Engineer: This site asks a binder to handle a mostly polar surface, where acidic side chains on helices lie beside a loop carrying amides, a glycine and a tyrosine. Polar groups pay for shedding water unless they find well-placed partners. The target is the CRISPR-associated protein CasB from Bifidobacterium, possibly one domain of it, and the binder is a nanobody.

The target sequence is: MANSYLAWARPRFARLQDGYLNGTYTRADLANLRNSFKKPCGSDPKASKWSLNGMDYRGYAKPTRMEQASWYAFGLYAYHQQGNQYKPMYKEGERFNKALRILADTGEDVDELYRKLLNTHNMQEAAPFCLRIIRLLNEHDIPLDHALLALDLARLNKPDSANMVRRDWSRLLD

The starting nanobody is: DVQLVESGGGLVQPGGSLRLSCAASESLARIPKVAWYRQGPGEQRELVAVILRTGSIYYADSVKGRFTISRDNAKNMVYLLMSNLRPEDTAVYYCNRREDLPWGQGTQVTVSS

Folding the sequences together gives this model.
């Protein structure tokens, strides 16, 4: 699952980014991904084109955990790159916990925001806080690997793995 | 909330110069990034120049070598010095720190013979 998702998702983030930075061909796609962030997963074909279409093991009646996480992560990438046509914000291998640490090291007052993120119970609760963090990362030009972020989000909806994700994220604090 | 207000636009002949100003209502030194954008008639808003608190500067290819962005934290001002102006530089110019925040009224630059 994790290797399959990364192999599918990382090229798509790279193509979205390349089309925006090197020709503006994906400008409308990024706008669609932003506008769809708060919509039900899979409800907008223009966003699904990037975040869902071609995934293995698609949900029948409801989205799978990985589908929902991918939906959020592509939207988060679109917000992360918004207004930035000069530096790539998708950077393969850059974990979310590293981005959080770099942001805190800038002197941004993020303690309460990070605490709220860590107190969420699932990815749906976490997503709005991730968006607030992404907007700050955008202001500081701090990149990350949004495919790895999608994996983290999916794990928040599994009790066995959610604590490991929160532990990893919490290592930002001193 | 921090307000950014544009000024300094006007009518200028090709080859001329103008300096645009972006005045911050609060301490500019705490703002990580300020960017100038422009929107020409019937066009979408496009990025022109960016200056980070760290001193890093980026320019769109279309203005590189002709425009200079700077910031003066003591005066809470960001400037865009535009030199060797061309008719295609005609636009309303905006400064903003993040695209999803409200845009100001902008300042009109018109380059015509």
């Amino acid at each position: 699952m994790a290797n399959s998702y990364l192999a599918w998702a990382r090229p798509r983030f790279a193509r979205l980014q390349d089309g925006y930075l090197n020709g503006t061909y994906t400008r409308a796609d990024l706008a669609n991904l932003r506008n769809s962030f708060k919509k039900p997963c899979g409800s907008d074909p223009k966003a699904s084109k990037w975040s869902l279409n071609g995934m293995d093991y698609r949900g029948y009646a409801k989205p799978t955990r990985m589908e929902q996480a991918s939906w959020y992560a592509f939207g988060l990438y679109a917000y992360h790159q918004q207004g930035n046509q000069y530096k790539p914000m998708y950077k393969e291998g850059e974990r979310f916990n590293k981005a959080l640490r770099i942001l805190a090291d800038t002197g941004e007052d993020v303690d309460e925001l990070y605490r709220k993120l860590l107190n969420t119970h699932n990815m749906q609760e976490a997503a709005p806080f991730c968006l607030r963090i992404i907007r700050l990362l955008n202001e500081h030009d701090i990149p990350l690997d949004h495919a790895l972020l999608a994996l983290d989000l999916a794990r928040l909806n599994k009790p066995d793995s959610a604590n490991m994700v929160r532990r990893d994220w919490s290592r930002l604090l001193d | 909330d921090v307000q950014l207000v544009e000024s300094g636009g006007g009518l200028v002949q090709p080859g001329g110069s103008l300096r645009l100003s972006c005045a911050a209502s609060e301490s500019l030194a705490r703002i990580p990034k300020v960017a100038w954008y422009r929107q020409g008639p019937g066009e979408q808003r496009e990025l022109v120049a960016v200056i980070l608190r760290t001193g890093s500067i980026y320019y769109a290819d279309s203005v590189k070598g002709r425009f200079t962005i700077s910031r003066d934290n003591a005066k809470n001002m960001v400037y865009l010095l535009m030199s060797n102006l061309r008719p295609e530089d005609t636009a309303v110019y905006y400064c903003n720190r993040r695209e999803d925040l409200p845009w100001g009224q902008g300042t009109q630059v018109t380059v015509s013979s």

Analyst: Every structure and outcome here reflects how a prediction model sees the interface, and none is a laboratory measurement. Numbering runs sequentially along each chain, with no antibody scheme. Each variant is compared with the parent sequence, meaning the best design up to that point.

Engineer: Take the binder changes K33→Q, R53→Q and Y58→F together. What do the original residues touch, and what happens?

Analyst: K33, in CDR1, hydrogen-bonds to the target's Y86 and N138 backbone, lies against E139 and forms a salt bridge with D141. In CDR2, R53 grazes target T106 and H140, and Y58 rests on target Y86. The variant is predicted to be deleterious and has no reliable placement. Losing the lysine's charge is a plausible cause, but the changes cannot be separated.

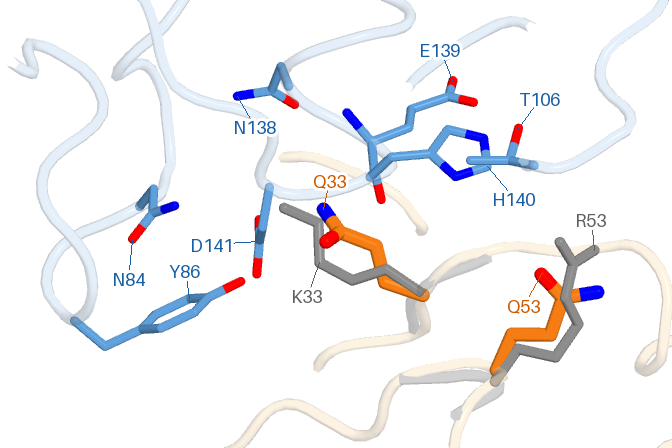
K33→Q and R53→Q are overlaid on the parent pose near target Y86, T106, H140 and D141, with old side chains gray, new ones orange and target residues blue. The close-ups each come from a single predicted structure, whose polar contacts are dashed; the text goes by what most predictions agree on, which may be fewer bonds.

Engineer: What about R98→E, E99→D and D100→E in CDR3?

Analyst: Binder R98 forms a salt bridge with target E139 while pressing against the like-charged R135. Binder E99 touches target Q82 and G83, and binder D100 pairs with R135. This variant scores below the parent sequence, and its pose is uncertain. An entirely acidic stretch may be poorly suited to the neighborhood of E139.

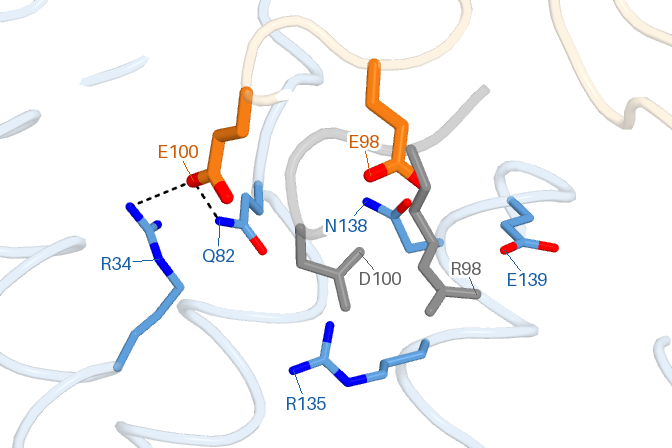
R98→E and D100→E are shown with target Q82, R135, N138 and E139.

Engineer: How does L52→I fare?

Analyst: L52, in CDR2, only brushes target Y86 and D141. The change is predicted to be neutral, so the parent sequence stays. Isoleucine brushes the same residues plus E139. Elsewhere, binder D100 gains contact with target Q82, while binder Q44, R97 and R98 lose, respectively, a hydrogen bond to target R27, a salt bridge with E139 and packing against R135. With such light contact, the two isomers may be interchangeable in this setting.

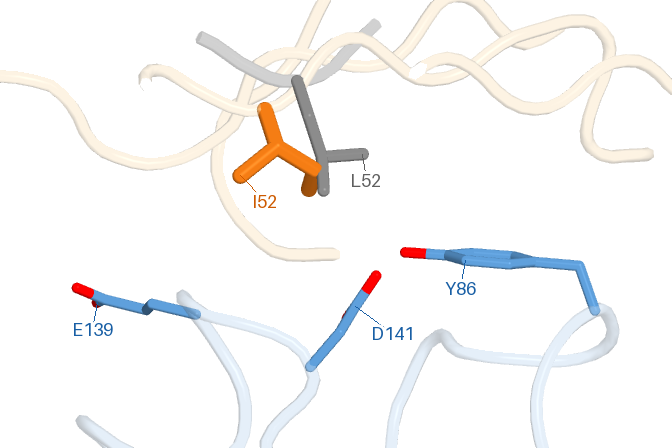
L52→I appears beside target Y86, E139 and D141.

Engineer: And V50→I, Y58→A and D100→I?

Analyst: Binder V50 and Y58 both lean on target Y86, and D100 has its salt bridge to target R135. The combination is predicted to impair binding, and no dependable pose emerges. It removes both an aromatic ring and a charge pair, so either loss could matter, as could the added bulk at position 50.

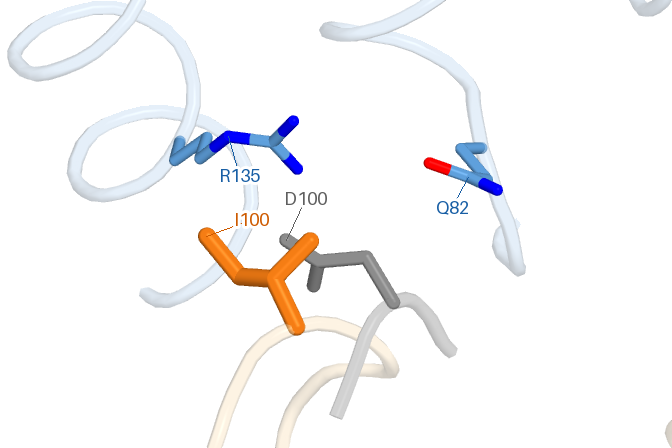
D100→I is drawn with target Q82 and R135.

Engineer: Suppose the changes are P32→Y, Y58→S and R98→H.

Analyst: P32, in CDR1, sits against target E139 and H140. Y58 covers target Y86, and R98 pairs with E139. Together these changes are expected to hurt. The model cannot place the variant with confidence, so crowding at position 32 or poorer cover for Y86 are only possibilities.

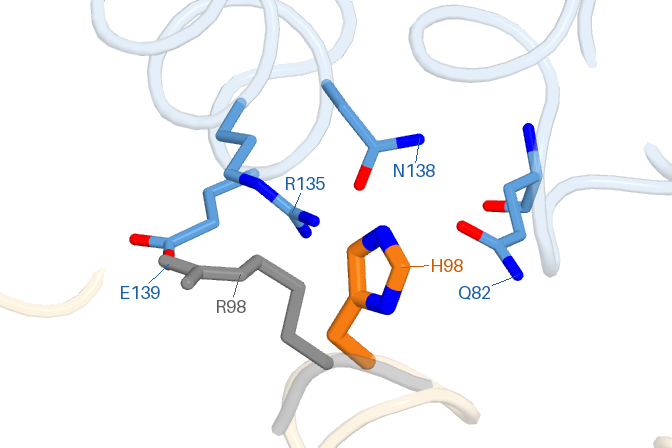
R98→H is shown among target Q82, R135, N138 and E139.

Engineer: What of P32→T, V50→I and R98→Y?

Analyst: The proline contacts target E139 and H140, the valine Y86, and the arginine R135 and E139. The result scores below the parent sequence, with no trustworthy contacts to inspect. Proline restricts the backbone, so replacing it might loosen CDR1, though no single change can be blamed.

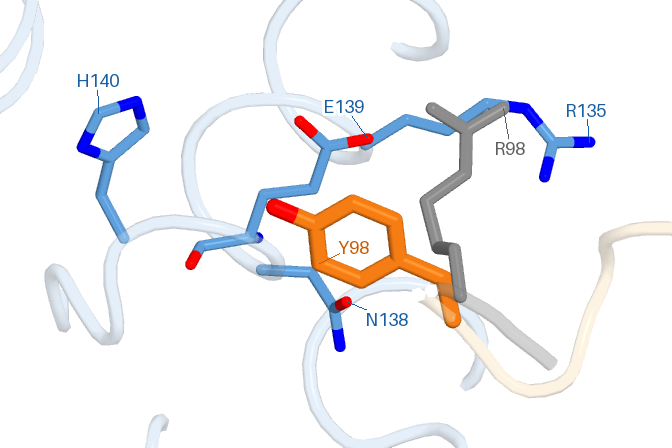
R98→Y is overlaid on the parent pose near target R135, N138, E139 and H140.

Engineer: What does R53→K do alone?

Analyst: R53 has only glancing contact with target T106 and H140. Lysine is predicted to be beneficial, and this variant becomes the parent sequence. K53 just reaches T106, while binder Q44 loses its hydrogen bond to target R27 and binder E99 loses contact with target Q82. The positive charge is kept on a smaller group, but the contacts do not explain the gain.

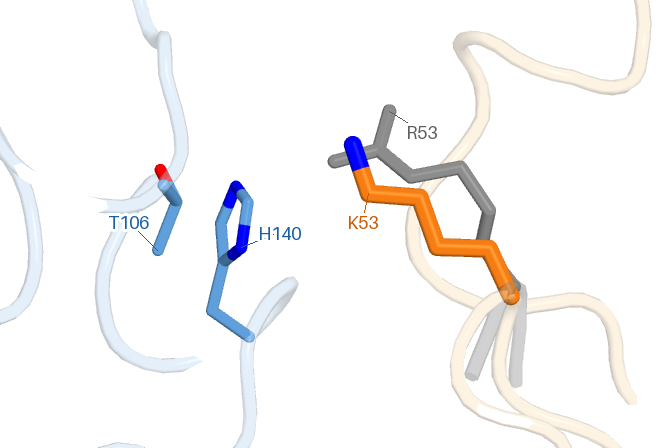
R53→K appears with target T106 and H140.

Engineer: With K53 in place, how about E99→N?

Analyst: Binder E99 now lies against target G83 and hydrogen-bonds to its backbone. The change is predicted to be deleterious, leaving the pose unresolved. With the rest of CDR3 as it stands, the shorter, neutral side chain may be unable to keep that bond.

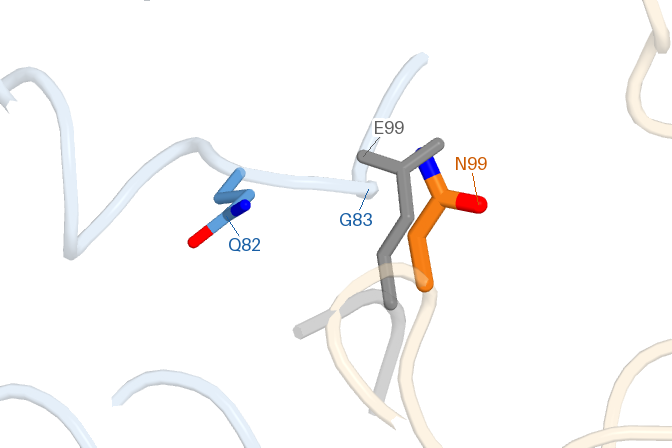
E99→N is drawn beside target Q82 and G83.

Engineer: And L52→R?

Analyst: In this parent sequence, L52 rests against target D141. Arginine is predicted to impair binding severely, and no reliable arrangement is found. A nearby acid does not guarantee a salt bridge: the long side chain may not fit, or may repel binder K33, which already pairs with D141.

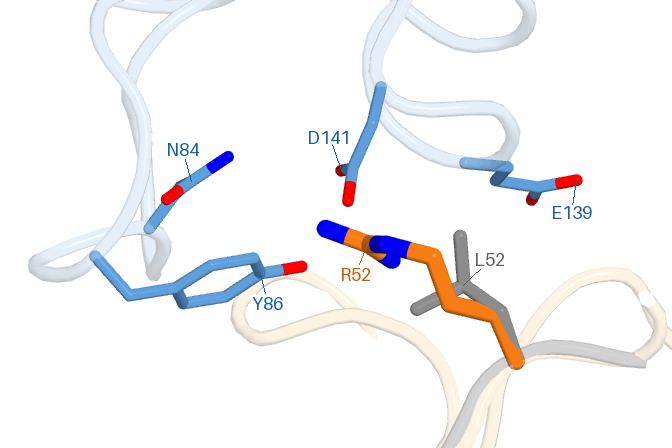
L52→R is overlaid on the parent pose with target N84, Y86, E139 and D141.

Engineer: Consider Y58→H, R98→W and E99→N together.

Analyst: Y58 sits on target Y86, R98 pairs with target E139 close to the positive R135, and E99 bonds to the target's G83 backbone. This set is predicted to improve binding, and all three changes enter the parent sequence.

H58 keeps the Y86 contact. W98 spreads across target G83, N84 and Y86, and both it and N99 hydrogen-bond to target N138. Binder L52 gains contact with target H140, although the salt bridges from binder R97 to E139 and binder D100 to R135 disappear. Broad packing and neutral hydrogen bonds may suit this patch more than charge pairs do. No change earns the credit alone, and since E99→N scores lower by itself, its effect seems to depend on its neighbors or be outweighed by them.

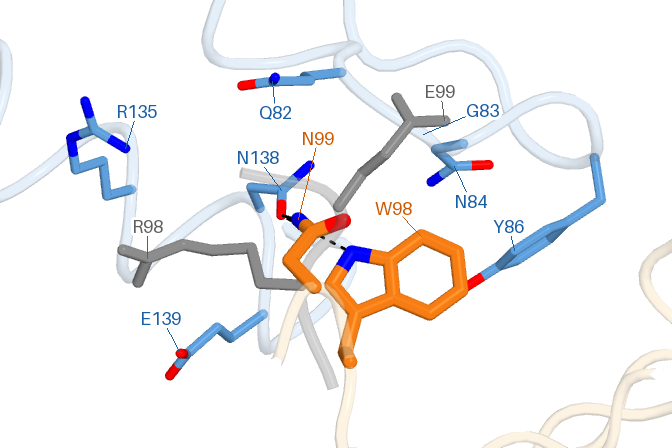
R98→W and E99→N are shown with target G83, N84, Y86, R135, N138 and E139.

Engineer: What happens with K33→H?

Analyst: K33 still links target Y86, the N138 backbone, E139 and D141. Histidine scores far below the parent sequence and yields no credible pose. Being shorter and mostly uncharged, it probably cannot reproduce that network.

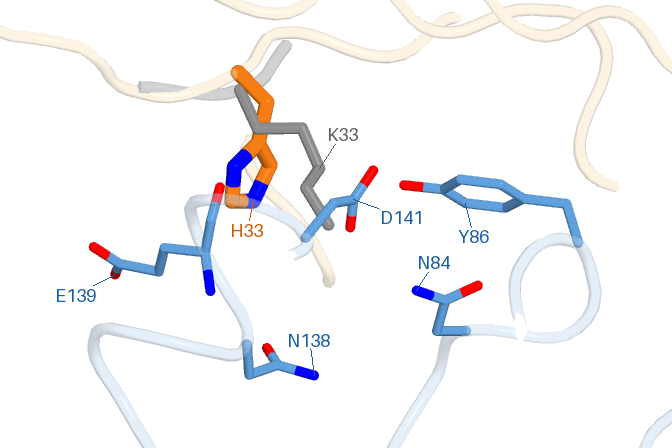
K33→H is overlaid on the parent pose near target Y86, N138, E139 and D141.

Engineer: How about W98→L?

Analyst: W98 covers target G83, N84 and Y86 and bonds to N138. Leucine is expected to hurt. Of those contacts it retains only G83, and binder L52 loses target H140. New hydrogen bonds, from binder Y37 to the G83 backbone and from binder Q44 and the R45 backbone to target R27, apparently do not compensate. That suggests the indole's broad face and its NH are useful here.

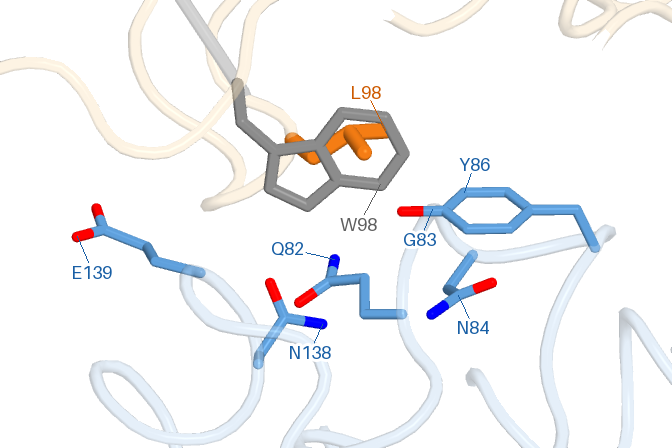
W98→L appears among target G83, N84, Y86 and N138.

Engineer: And K33→N?

Analyst: The lysine supplies hydrogen bonds to target Y86 and N138 and the salt bridge to D141. Its replacement is predicted to be strongly deleterious, with no settled placement. Asparagine can hydrogen-bond, but it lacks the charge and likely the reach.

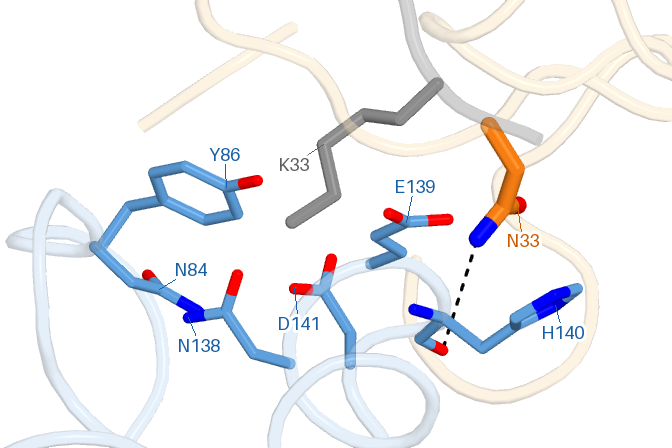
K33→N is drawn with target Y86, N138, E139 and D141.

Engineer: What does L52→F give?

Analyst: L52 now nestles against target H140 and D141. Phenylalanine scores far below it, and the model offers no dependable complex. A rigid ring may be too large for the space, even though it keeps the position hydrophobic.

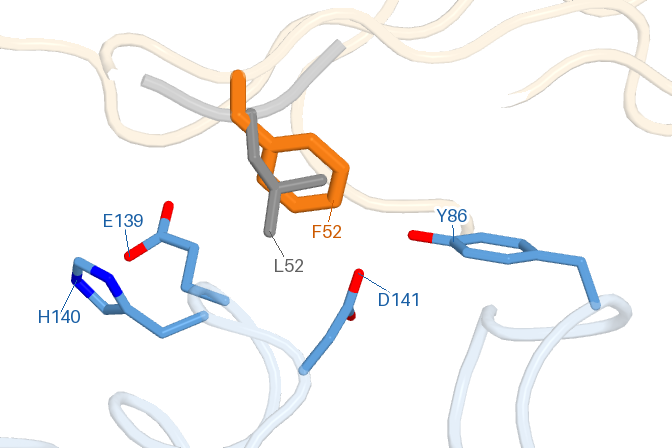
L52→F is shown beside target Y86, E139, H140 and D141.

Engineer: What about L52→I in the current parent sequence?

Analyst: The leucine's partners are again target H140 and D141. Here isoleucine is predicted to be beneficial, and it is carried forward. I52 keeps both contacts, while binder K53 gains a salt bridge with target E108 and contact with H140, and binder T54 settles against target T106. Branching nearer the backbone may position CDR2 more favorably. The same change is neutral in the starting design, so the benefit appears to depend on the changes adopted in between.

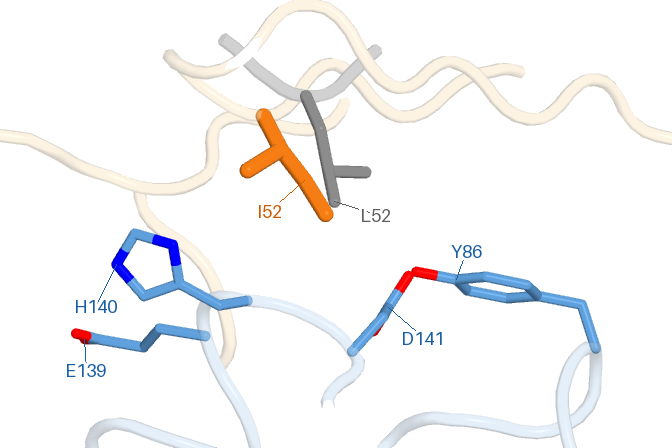
L52→I appears with target Y86, E139, H140 and D141.

Engineer: How does K33→R compare?

Analyst: K33 retains its bonds to target Y86, N138 and D141 and its contact with E139. Arginine is expected to hurt badly, and its pose is unreliable. Positive charge alone therefore seems insufficient. Lysine's compact ammonium group may fit among these partners where a wide, flat guanidinium cannot.

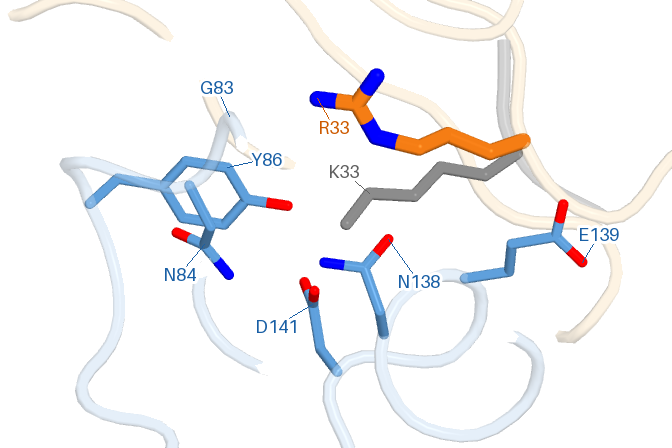
K33→R is overlaid on the parent pose among target Y86, N138, E139 and D141.

Engineer: And W98→Y?

Analyst: The tryptophan lies along target G83, N84 and Y86, with its hydrogen bond to N138. Tyrosine is predicted to impair binding greatly, and the variant cannot be confidently placed. Its ring is smaller and its donor sits elsewhere, so it may be unable to pack and bond at once.

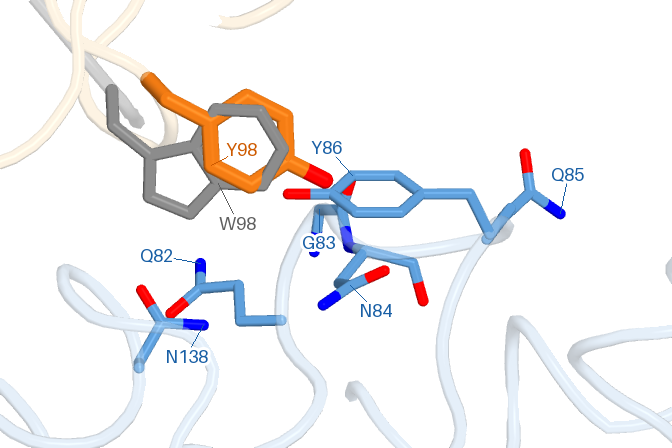
W98→Y is overlaid on the parent pose near target G83, N84, Y86 and N138.

Engineer: Which design comes out best overall?

Analyst: The one carrying L52→I, R53→K, Y58→H, R98→W and E99→N. It scores far above the starting design, though its predicted interface is only moderately confident.

Its sequence is: DVQLVESGGGLVQPGGSLRLSCAASESLARIPKVAWYRQGPGEQRELVAVIIKTGSIHYADSVKGRFTISRDNAKNMVYLLMSNLRPEDTAVYYCNRWNDLPWGQGTQVTVSS

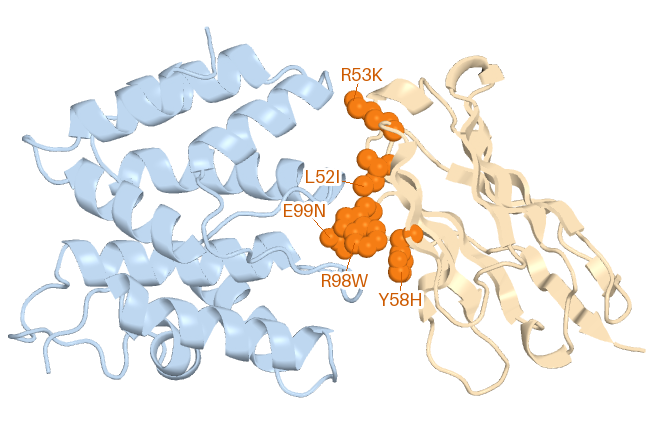
The whole final complex is shown with the target pale blue, the binder pale orange and side chains that differ from the start as orange spheres.

Engineer: So what does this target want from a binder?

Analyst: The predictions favor two anchors. One is lysine at binder position 33, joining target Y86, the N138 backbone and D141. The other is tryptophan at 98, covering target G83, N84 and Y86 while bonding to N138. Beside it, binder N99 hydrogen-bonds to target N138 and the Q82 backbone, but is supported only in combination with W98 and H58.

Binder L47, V50 and H58 pack around target Y86, and binder P32 meets target E139 and H140, although no variant isolates their roles. In CDR2, the predictions favor a medium aliphatic residue at 52, preferably isoleucine in this setting, and lysine at 53 within reach of target E108. They disfavor arginine or phenylalanine at 52, an all-acidic stretch from 98 to 100, and even conservative-looking replacements of the anchors, such as arginine at 33 or tyrosine at 98.